The target is a ParA family protein from Pseudoalteromonas.

Target sequence: MIIVLAHQKGGVGKTTTALNLVEIMKPDIIIDQDAHDGISFLNEYREPGNKLNVIHGLDKASMIKTLRQSEQGKTIVVDCGGFDSDVNRVAIALADVVLVPSNDDIKEVKGLNRFNDMLVEISNDLGEQQVGHVFLTRTHPSRKHFEDFEGFVNEMSHLKMLSTRIPTSKFHNIAHFEGVGVTAHRKTKYSDAARDIKALAKEVTLLLESKKDEQ

Starting minibinder sequence: SRERREREIRALESILRTLRRLYERGEYERAIEALEAFYNSPNFPDLKTFRKFIIYAIARLKKMTSDEKARDELKRVIELIEDVLELLERARQ

Folding the sequences together gives this model.
Amino acid sequence: MIIVLAHQKGGVGKTTTALNLVEIMKPDIIIDQDAHDGISFLNEYREPGNKLNVIHGLDKASMIKTLRQSEQGKTIVVDCGGFDSDVNRVAIALADVVLVPSNDDIKEVKGLNRFNDMLVEISNDLGEQQVGHVFLTRTHPSRKHFEDFEGFVNEMSHLKMLSTRIPTSKFHNIAHFEGVGVTAHRKTKYSDAARDIKALAKEVTLLLESKKDEQ
Amino acid sequence: SRERREREIRALESILRTLRRLYERGEYERAIEALEAFYNSPNFPDLKTFRKFIIYAIARLKKMTSDEKARDELKRVIELIEDVLELLERARQ
Repeated sequence: MIIVLAHQKGGVGKTTTALNLVEIMKPDIIIDQDAHDGISFLNEYREPGNKLNVIHGLDKASMIKTLRQSEQGKTIVVDCGGFDSDVNRVAIALADVVLVPSNDDIKEVKGLNRFNDMLVEISNDLGEQQVGHVFLTRTHPSRKHFEDFEGFVNEMSHLKMLSTRIPTSKFHNIAHFEGVGVTAHRKTKYSDAARDIKALAKEVTLLLESKKDEQ
Repeated sequence: SRERREREIRALESILRTLRRLYERGEYERAIEALEAFYNSPNFPDLKTFRKFIIYAIARLKKMTSDEKARDELKRVIELIEDVLELLERARQ
């Protein structure tokens, strides 16, 4: 199975989400395409016996070769860079699930519209619909209503809204000092942040199961 | 089945020889036609990621207006077919 995290803009919690998901899901391979060495950088702070299998900065040929390992039953997570590229388009085209972290900033709406246009192009090339599954990150913990943003996403032809929201939390940074996800750190594993990430991982697992049923 | 696996391997070997020849001659429209026939063949490998890449590559090759871009894309397709052939051959052991 191939899971891709993608969006047009950095700083929306993509790397935090990627690290948290791989901590729960335990993929066989993690591909880090972030220009700032997102997961690759955090992996350096992990204990030697707890390193992730991270590959950084693949070109198109190496991306394709690595993603083919899903044919051998491997689970692969791709943390795409924050810009449209031929390599990122290949990863999105081959993905079983595309995840799109976002906040409700007006700049994100424009970026999501461009991302939807890219998904339309990729879907036409594939001859099948590729969907971006959007979820809110870095929300204010007390805010519970996002109907305008959710309405916008649900009007997009190739975007769908996930139910899980990941509020801003200091616990992500606490876990990051040891290079681990919030569910794996002794000070954070019972936090609300850890529960929110577990809910996200459950939604992602259900999406992956629905893809197996379509095969 | 081993019989299906052998037919898949032979199909990969056949398309690979054809694409290498067309690549050397710069005959990219014929390469697209060969890839389409291969994609629709009953002996096309039962590999989801490979299938997705081949149909995606056919679509991109059809949109390319530059012989240089078409040549580069076809080279990547050939390399992928070589890698898949090696994978299936190892899986027989």

All structures and effects on binding here are computed, not measured, and reflect how a structure prediction model judges the interface.

Problem: In the binder's third helix, Lys52 lies against target Leu94, hydrogen bonds to the backbone of target Ala95 and forms a salt bridge with target Glu128. What does the substitution K52Y do?

Solution: Computed binding goes down sharply, and the starting design remains the current lead. The variant cannot be placed reliably on the target, so its contacts are unknown. A bulky, neutral ring is probably a poor replacement for a flexible, positive side chain here.

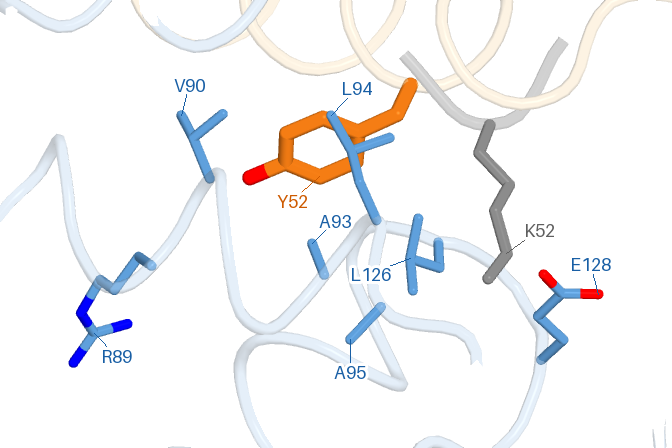
K52Y near target Leu94, Ala95 and Glu128, with the old side chain gray, the new one orange and target residues blue. Throughout, dashed lines are the polar contacts of just the one model drawn; the text counts only contacts that most of the models share.

Problem: Leu87, in the binder's fourth helix, rests against target Gln72. How does L87T fare?

Solution: It comes out ahead in the prediction and becomes the current lead. Thr87 only grazes target Arg68, but binder Thr49 now meets target Leu67 and Arg68, and binder Lys52 bonds to the backbone of target Ala93. Target Glu71 loses hydrogen bonds from the binder's Lys48 backbone and Thr49 side chain. The smaller residue may let the binder settle differently.

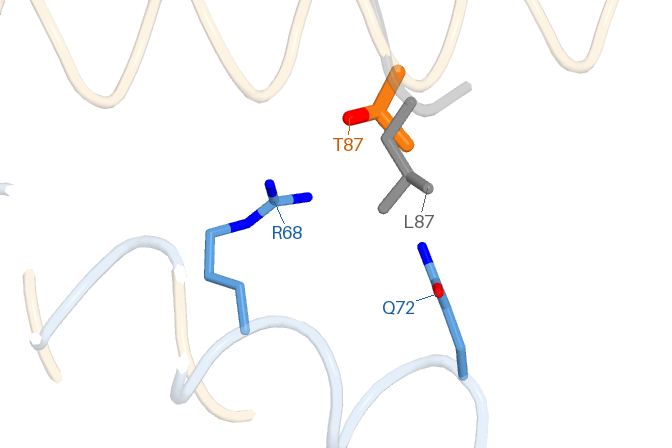
L87T with target Arg68 and Gln72.

Problem: Binder Thr49, in the third helix, sits among target Leu67, Arg68, Glu71 and Leu94, hydrogen bonding to target Ser70 and, through its backbone, to Glu71. What follows from T49V?

Solution: Computed binding goes up, and T49V joins L87T in the current lead. Valine gives up the Ser70 bond but keeps the other contacts, while binder Thr87 gains a hydrogen bond to target Arg68. Exchanging a hydroxyl for a methyl probably suits the neighboring leucines with little change in size.

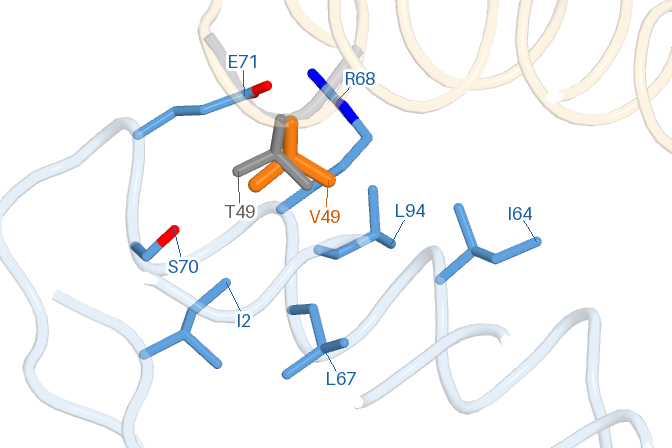
T49V among target Leu67, Arg68, Ser70, Glu71 and Leu94.

Problem: Glu79, on the binder's fourth helix, only brushes target Ala61. Does E79I matter?

Solution: The prediction is about level, so the current lead stands. Ile79 finds no lasting target contact, and binder Arg76 sits near the like-charged target Lys60. Position 79 seems too peripheral to contribute much.

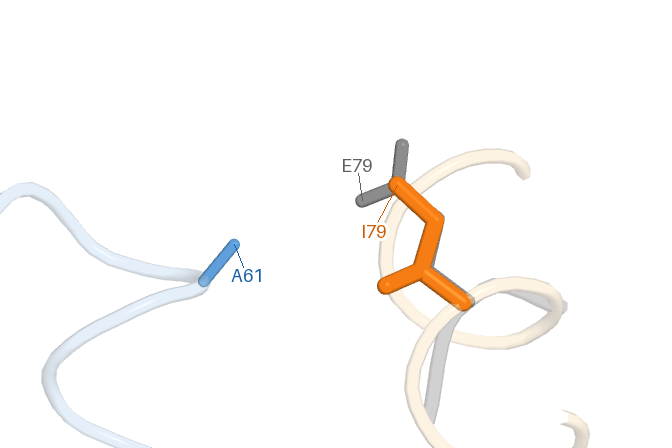
E79I beside target Ala61.

Problem: Binder Lys52 still engages target Leu94, the Ala95 backbone and Glu128. What happens with K52I?

Solution: This design falls far behind in the prediction and is dropped. Isoleucine still touches Leu94 but makes neither the hydrogen bond nor the salt bridge, and binder Thr87 loses its bond to target Arg68. Together with K52Y, this suggests that nonpolar contact cannot replace lysine's charged tip.

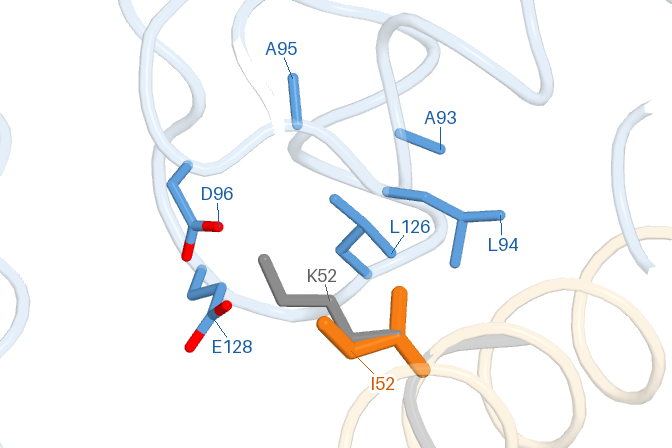
K52I with target Leu94, Ala95 and Glu128.

Problem: Ala59, in the binder's third helix, lies against target Asp125. How does A59L compare?

Solution: Computed binding goes down, so alanine stays. Leu59 still meets Asp125, as binder Arg60 now does, but binder Ile55 loses contact with target Leu126. The larger nonpolar group probably fits poorly beside an aspartate and disturbs nearby packing.

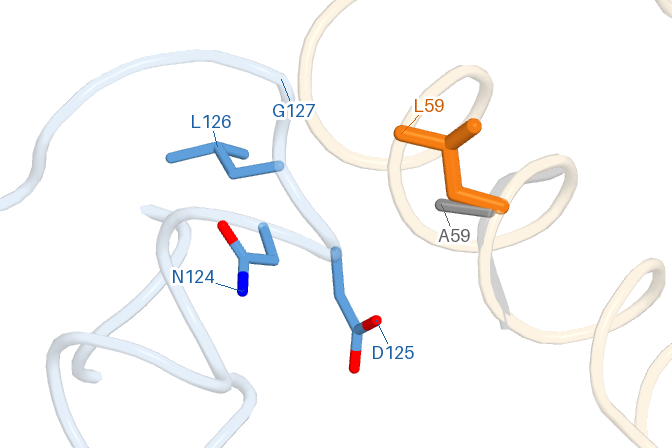
A59L near target Asp125 and Leu126.

Problem: Arg76, in the binder's fourth helix, makes glancing contact with target Lys60. What is the effect of R76V?

Solution: Computed binding goes up, and the current lead takes on R76V. Valine nestles against Lys60, while binder Arg60 leaves that lysine's vicinity and forms a salt bridge with target Asp125. The likely benefit is less repulsion between positive charges, plus nonpolar contact with the lysine's carbon chain.

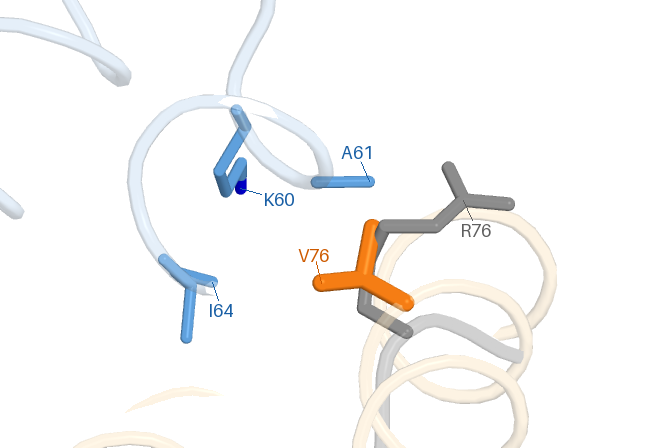
R76V with target Lys60, Ala61 and Ile64.

Problem: Binder Arg60, in the third helix, now pairs with target Asp125. What does the charge reversal R60E do?

Solution: Computed binding hardly moves, and the substitution is not kept. Glu60 puts a negative charge near Asp125 in place of the salt bridge. That looks unfavorable, so the contacts do not explain the tie.

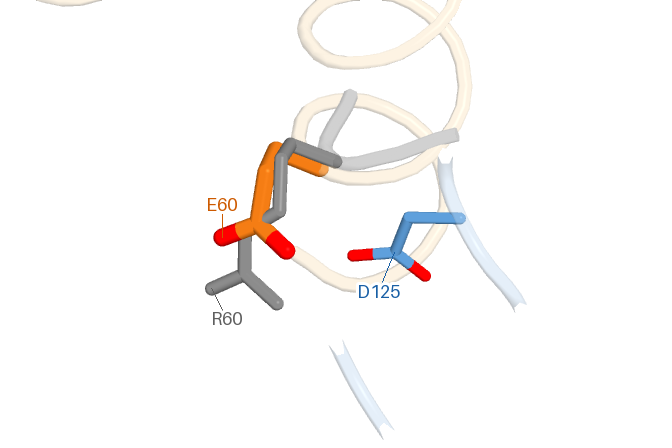
R60E beside target Asp125.

Problem: Lys48, at the start of the binder's third helix, forms a salt bridge with target Asp96. How does K48Y fare?

Solution: It draws level in the prediction, leaving the current lead in place. Tyrosine hydrogen bonds to Asp96 and leans on target Glu71. The salt bridge may simply contribute little.

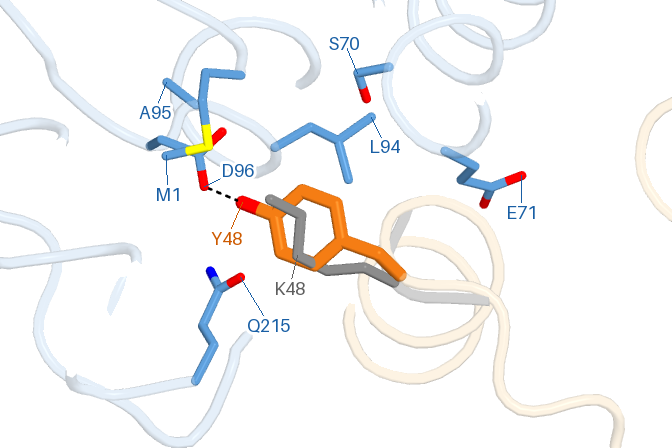
K48Y with target Glu71 and Asp96.

Problem: In the current lead, binder Lys52 bonds to the target backbone at Ala93 and Ala95, touches target Leu94 and Leu126, and pairs with target Glu128. What about K52R?

Solution: Computed binding holds steady, and lysine is retained. Arginine keeps the salt bridge and the Leu94 contact, and bonds to the backbone of target Ala93, Leu94 and Ala95. Unlike tyrosine or isoleucine, it offers a positive hydrogen bond donor on a long chain, which is probably what this site needs.

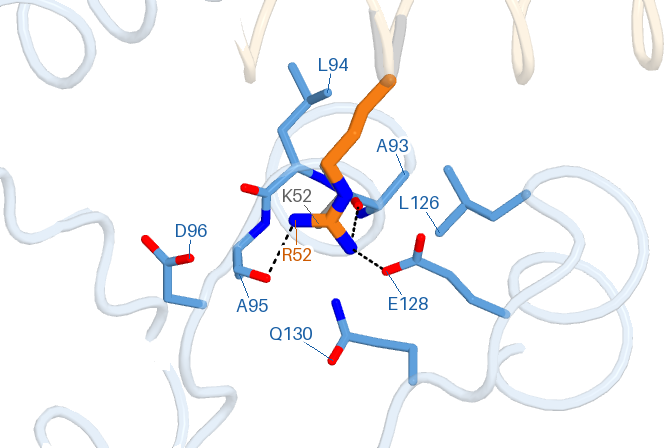
K52R among target Ala93, Leu94, Ala95 and Glu128.

Problem: Ile55, in the binder's third helix, rests on target Leu126. What comes of I55F?

Solution: The designs are about even in the prediction, so Ile55 stays. The ring covers target Leu126 and Gly127, but binder Lys52 loses its contact with Leu126 and its bond to the target Ala95 backbone. Gains and losses may cancel.

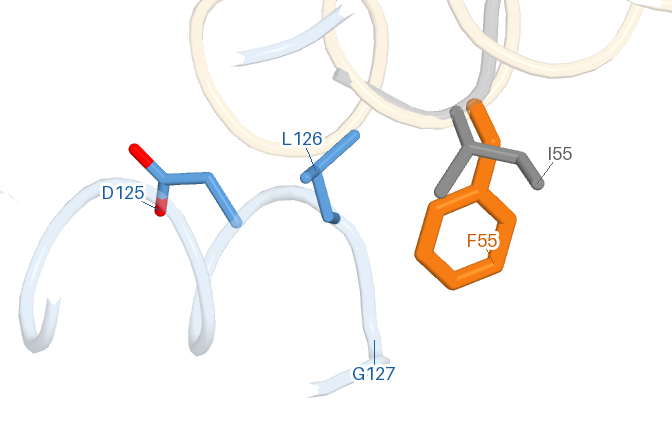
I55F near target Leu126 and Gly127.

Problem: Binder Lys48 pairs with target Asp96. Does K48R change the picture?

Solution: Computed binding is essentially unchanged, as is the current lead. Arginine preserves the salt bridge and also reaches Gln215, the target's last residue. Contact with a chain end apparently adds little.

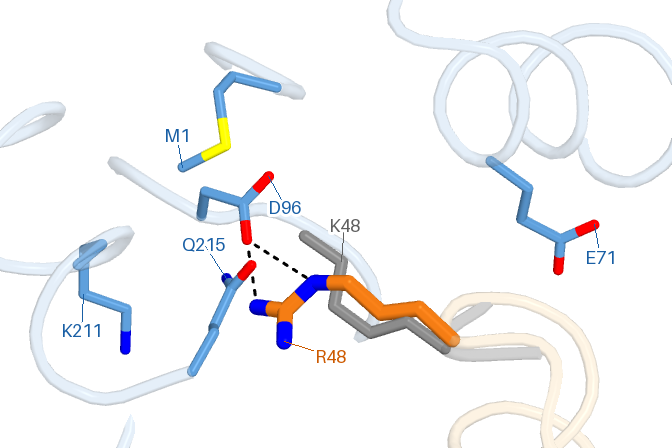
K48R with target Asp96 and Gln215.

Problem: Phe53, in the binder's third helix, presses against target Ile64 and Val90. What does F53I do?

Solution: It comes out behind in the prediction and is set aside. Ile53 touches target Ile64 and Leu94, leaving Val90 to binder Tyr56. Binder Val49 loses target Leu67, binder Lys52 loses its bonds to the target backbone, and binder Arg60 approaches the like-charged target Lys60. The aromatic ring probably fills this nonpolar patch in a way that keeps its neighbors seated.

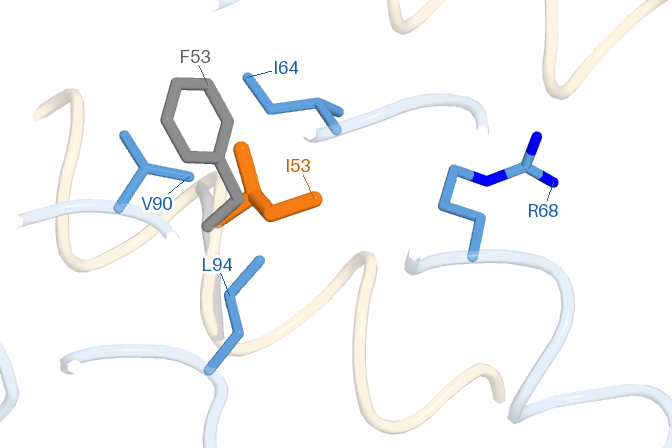
F53I among target Ile64, Val90 and Leu94.

Problem: Val84, in the binder's fourth helix, lies against target Arg68. How does V84F compare?

Solution: Computed binding goes down, and valine is kept. Phe84 still touches Arg68, but binder Thr87 loses its hydrogen bond to that residue. Among other shifts, binder Phe53 parts from target Val90, and binder Arg60 switches from target Asp125 to Asp86. The added bulk may push the binder out of register.

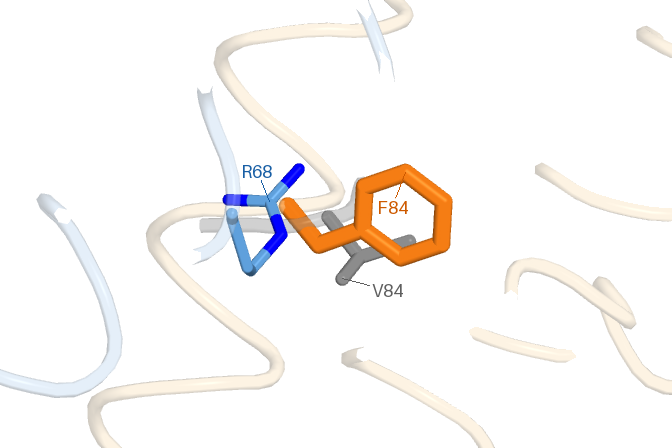
V84F beside target Arg68.

Problem: K48A shortens the binder lysine that pairs with target Asp96. What is the outcome?

Solution: The prediction shows no real difference, and the current lead stands. Ala48 has no salt bridge and only skims target Glu71. Since tyrosine, arginine and alanine all match lysine, this side chain appears dispensable.

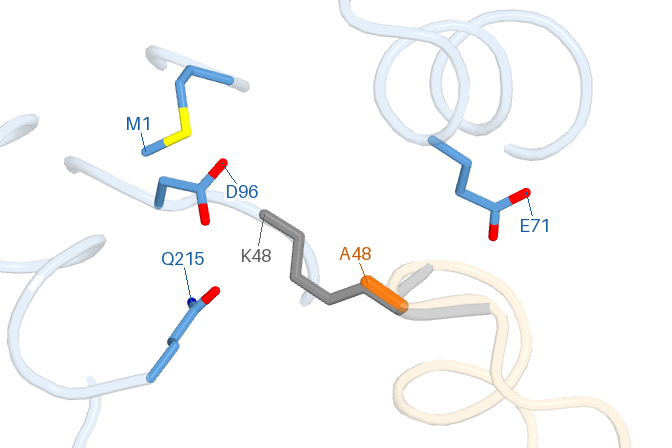
K48A with target Glu71 and Asp96.

Problem: Binder Ile55 makes nonpolar contact with target Leu126. What happens with I55H?

Solution: Computed binding stays about where it is, and histidine is not adopted. His55 touches target Leu126 and Gly127 and bonds to the Leu126 backbone, while binder Tyr56 reaches target Ile122. Binder Lys52, however, loses target Leu94 and its bonds to the target backbone. As with I55F, new contacts may offset those lost nearby.

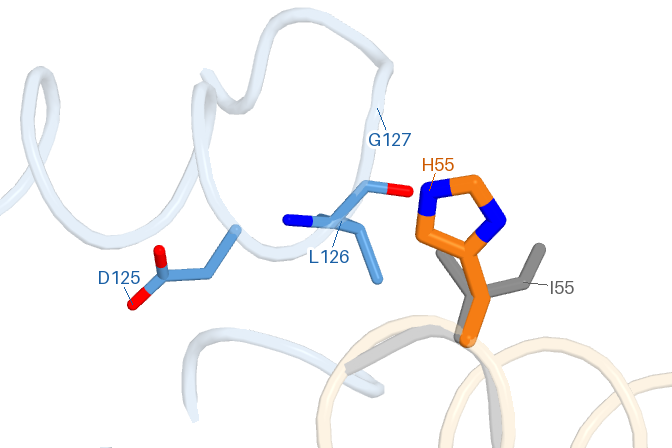
I55H near target Leu126 and Gly127.

Problem: Glu73, in the binder's fourth helix, forms a salt bridge with target Lys60. How does E73M fare?

Solution: It roughly ties in the prediction, so glutamate remains. Methionine scarcely reaches Lys60, and binder Tyr56 loses contact with target Leu126. The salt bridge seems to be worth little, perhaps because water competes for both charges.

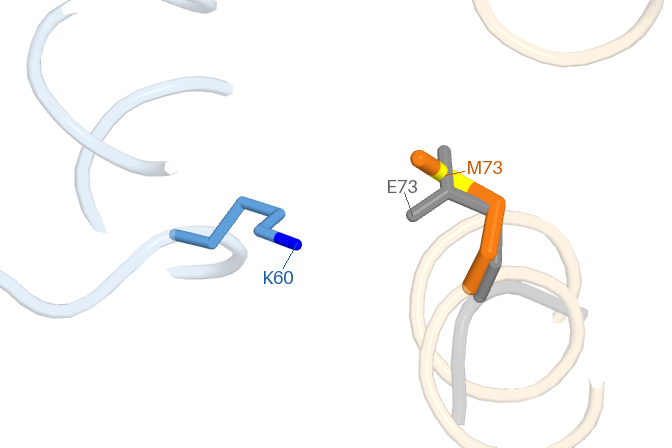
E73M beside target Lys60.

Problem: Binder Val49 fits among target Leu67, Arg68, Glu71 and Leu94, with its backbone hydrogen bonded to Glu71. What does V49M do?

Solution: Computed binding goes down steeply, and valine stays. Methionine keeps those neighbors and extends to target Ile2, but the backbone bond disappears. Binder Lys52 also loses target Leu94 and Ala95, and binder Arg60 loses its salt bridge with target Asp125. A site that accommodates threonine and valine is probably too tight for the longer chain.

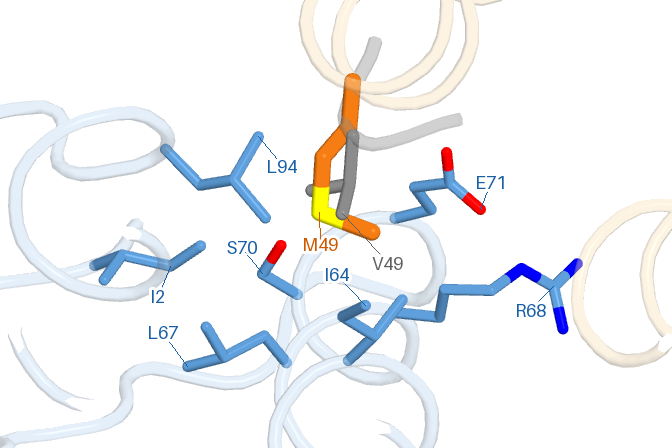
V49M among target Ile2, Leu67, Arg68, Glu71 and Leu94.

The best design overall carries L87T, T49V and R76V. It comes out far ahead of the start in the prediction, and its interface is modelled with confidence.

Best design sequence: SRERREREIRALESILRTLRRLYERGEYERAIEALEAFYNSPNFPDLKVFRKFIIYAIARLKKMTSDEKARDELKVVIELIEDVLETLERARQ

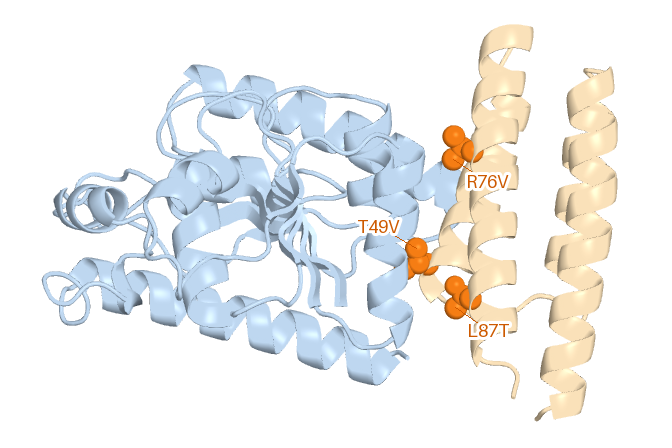
The whole complex, with the target pale blue, the binder pale orange and the substituted side chains Val49, Val76 and Thr87 as orange spheres.

Against this target, the predictions favor an interface built on the binder's third and fourth helices, with positions 49, 52 and 53 at its heart. Position 49 does best with a compact nonpolar side chain beside target Leu67 and Leu94. Position 52 calls for lysine or arginine, able to reach target Glu128 and the backbone around Ala95. At position 53, phenylalanine is preferred to isoleucine against target Ile64 and Val90.

On the fourth helix, the predictions favor valine over arginine at 76, facing target Lys60, and threonine over leucine at 87, near target Arg68. Binder Tyr56, Leu80 and Asp83 also contact the target, but their importance is untested. Binder positions 48, 55, 60, 73 and 79 accept the substitutions tried without a predicted gain, so not every modelled salt bridge is essential. The predictions advise against uncharged replacements such as tyrosine or isoleucine at binder position 52, and against extra bulk at 49, 59 and 84, where small side chains already meet the target.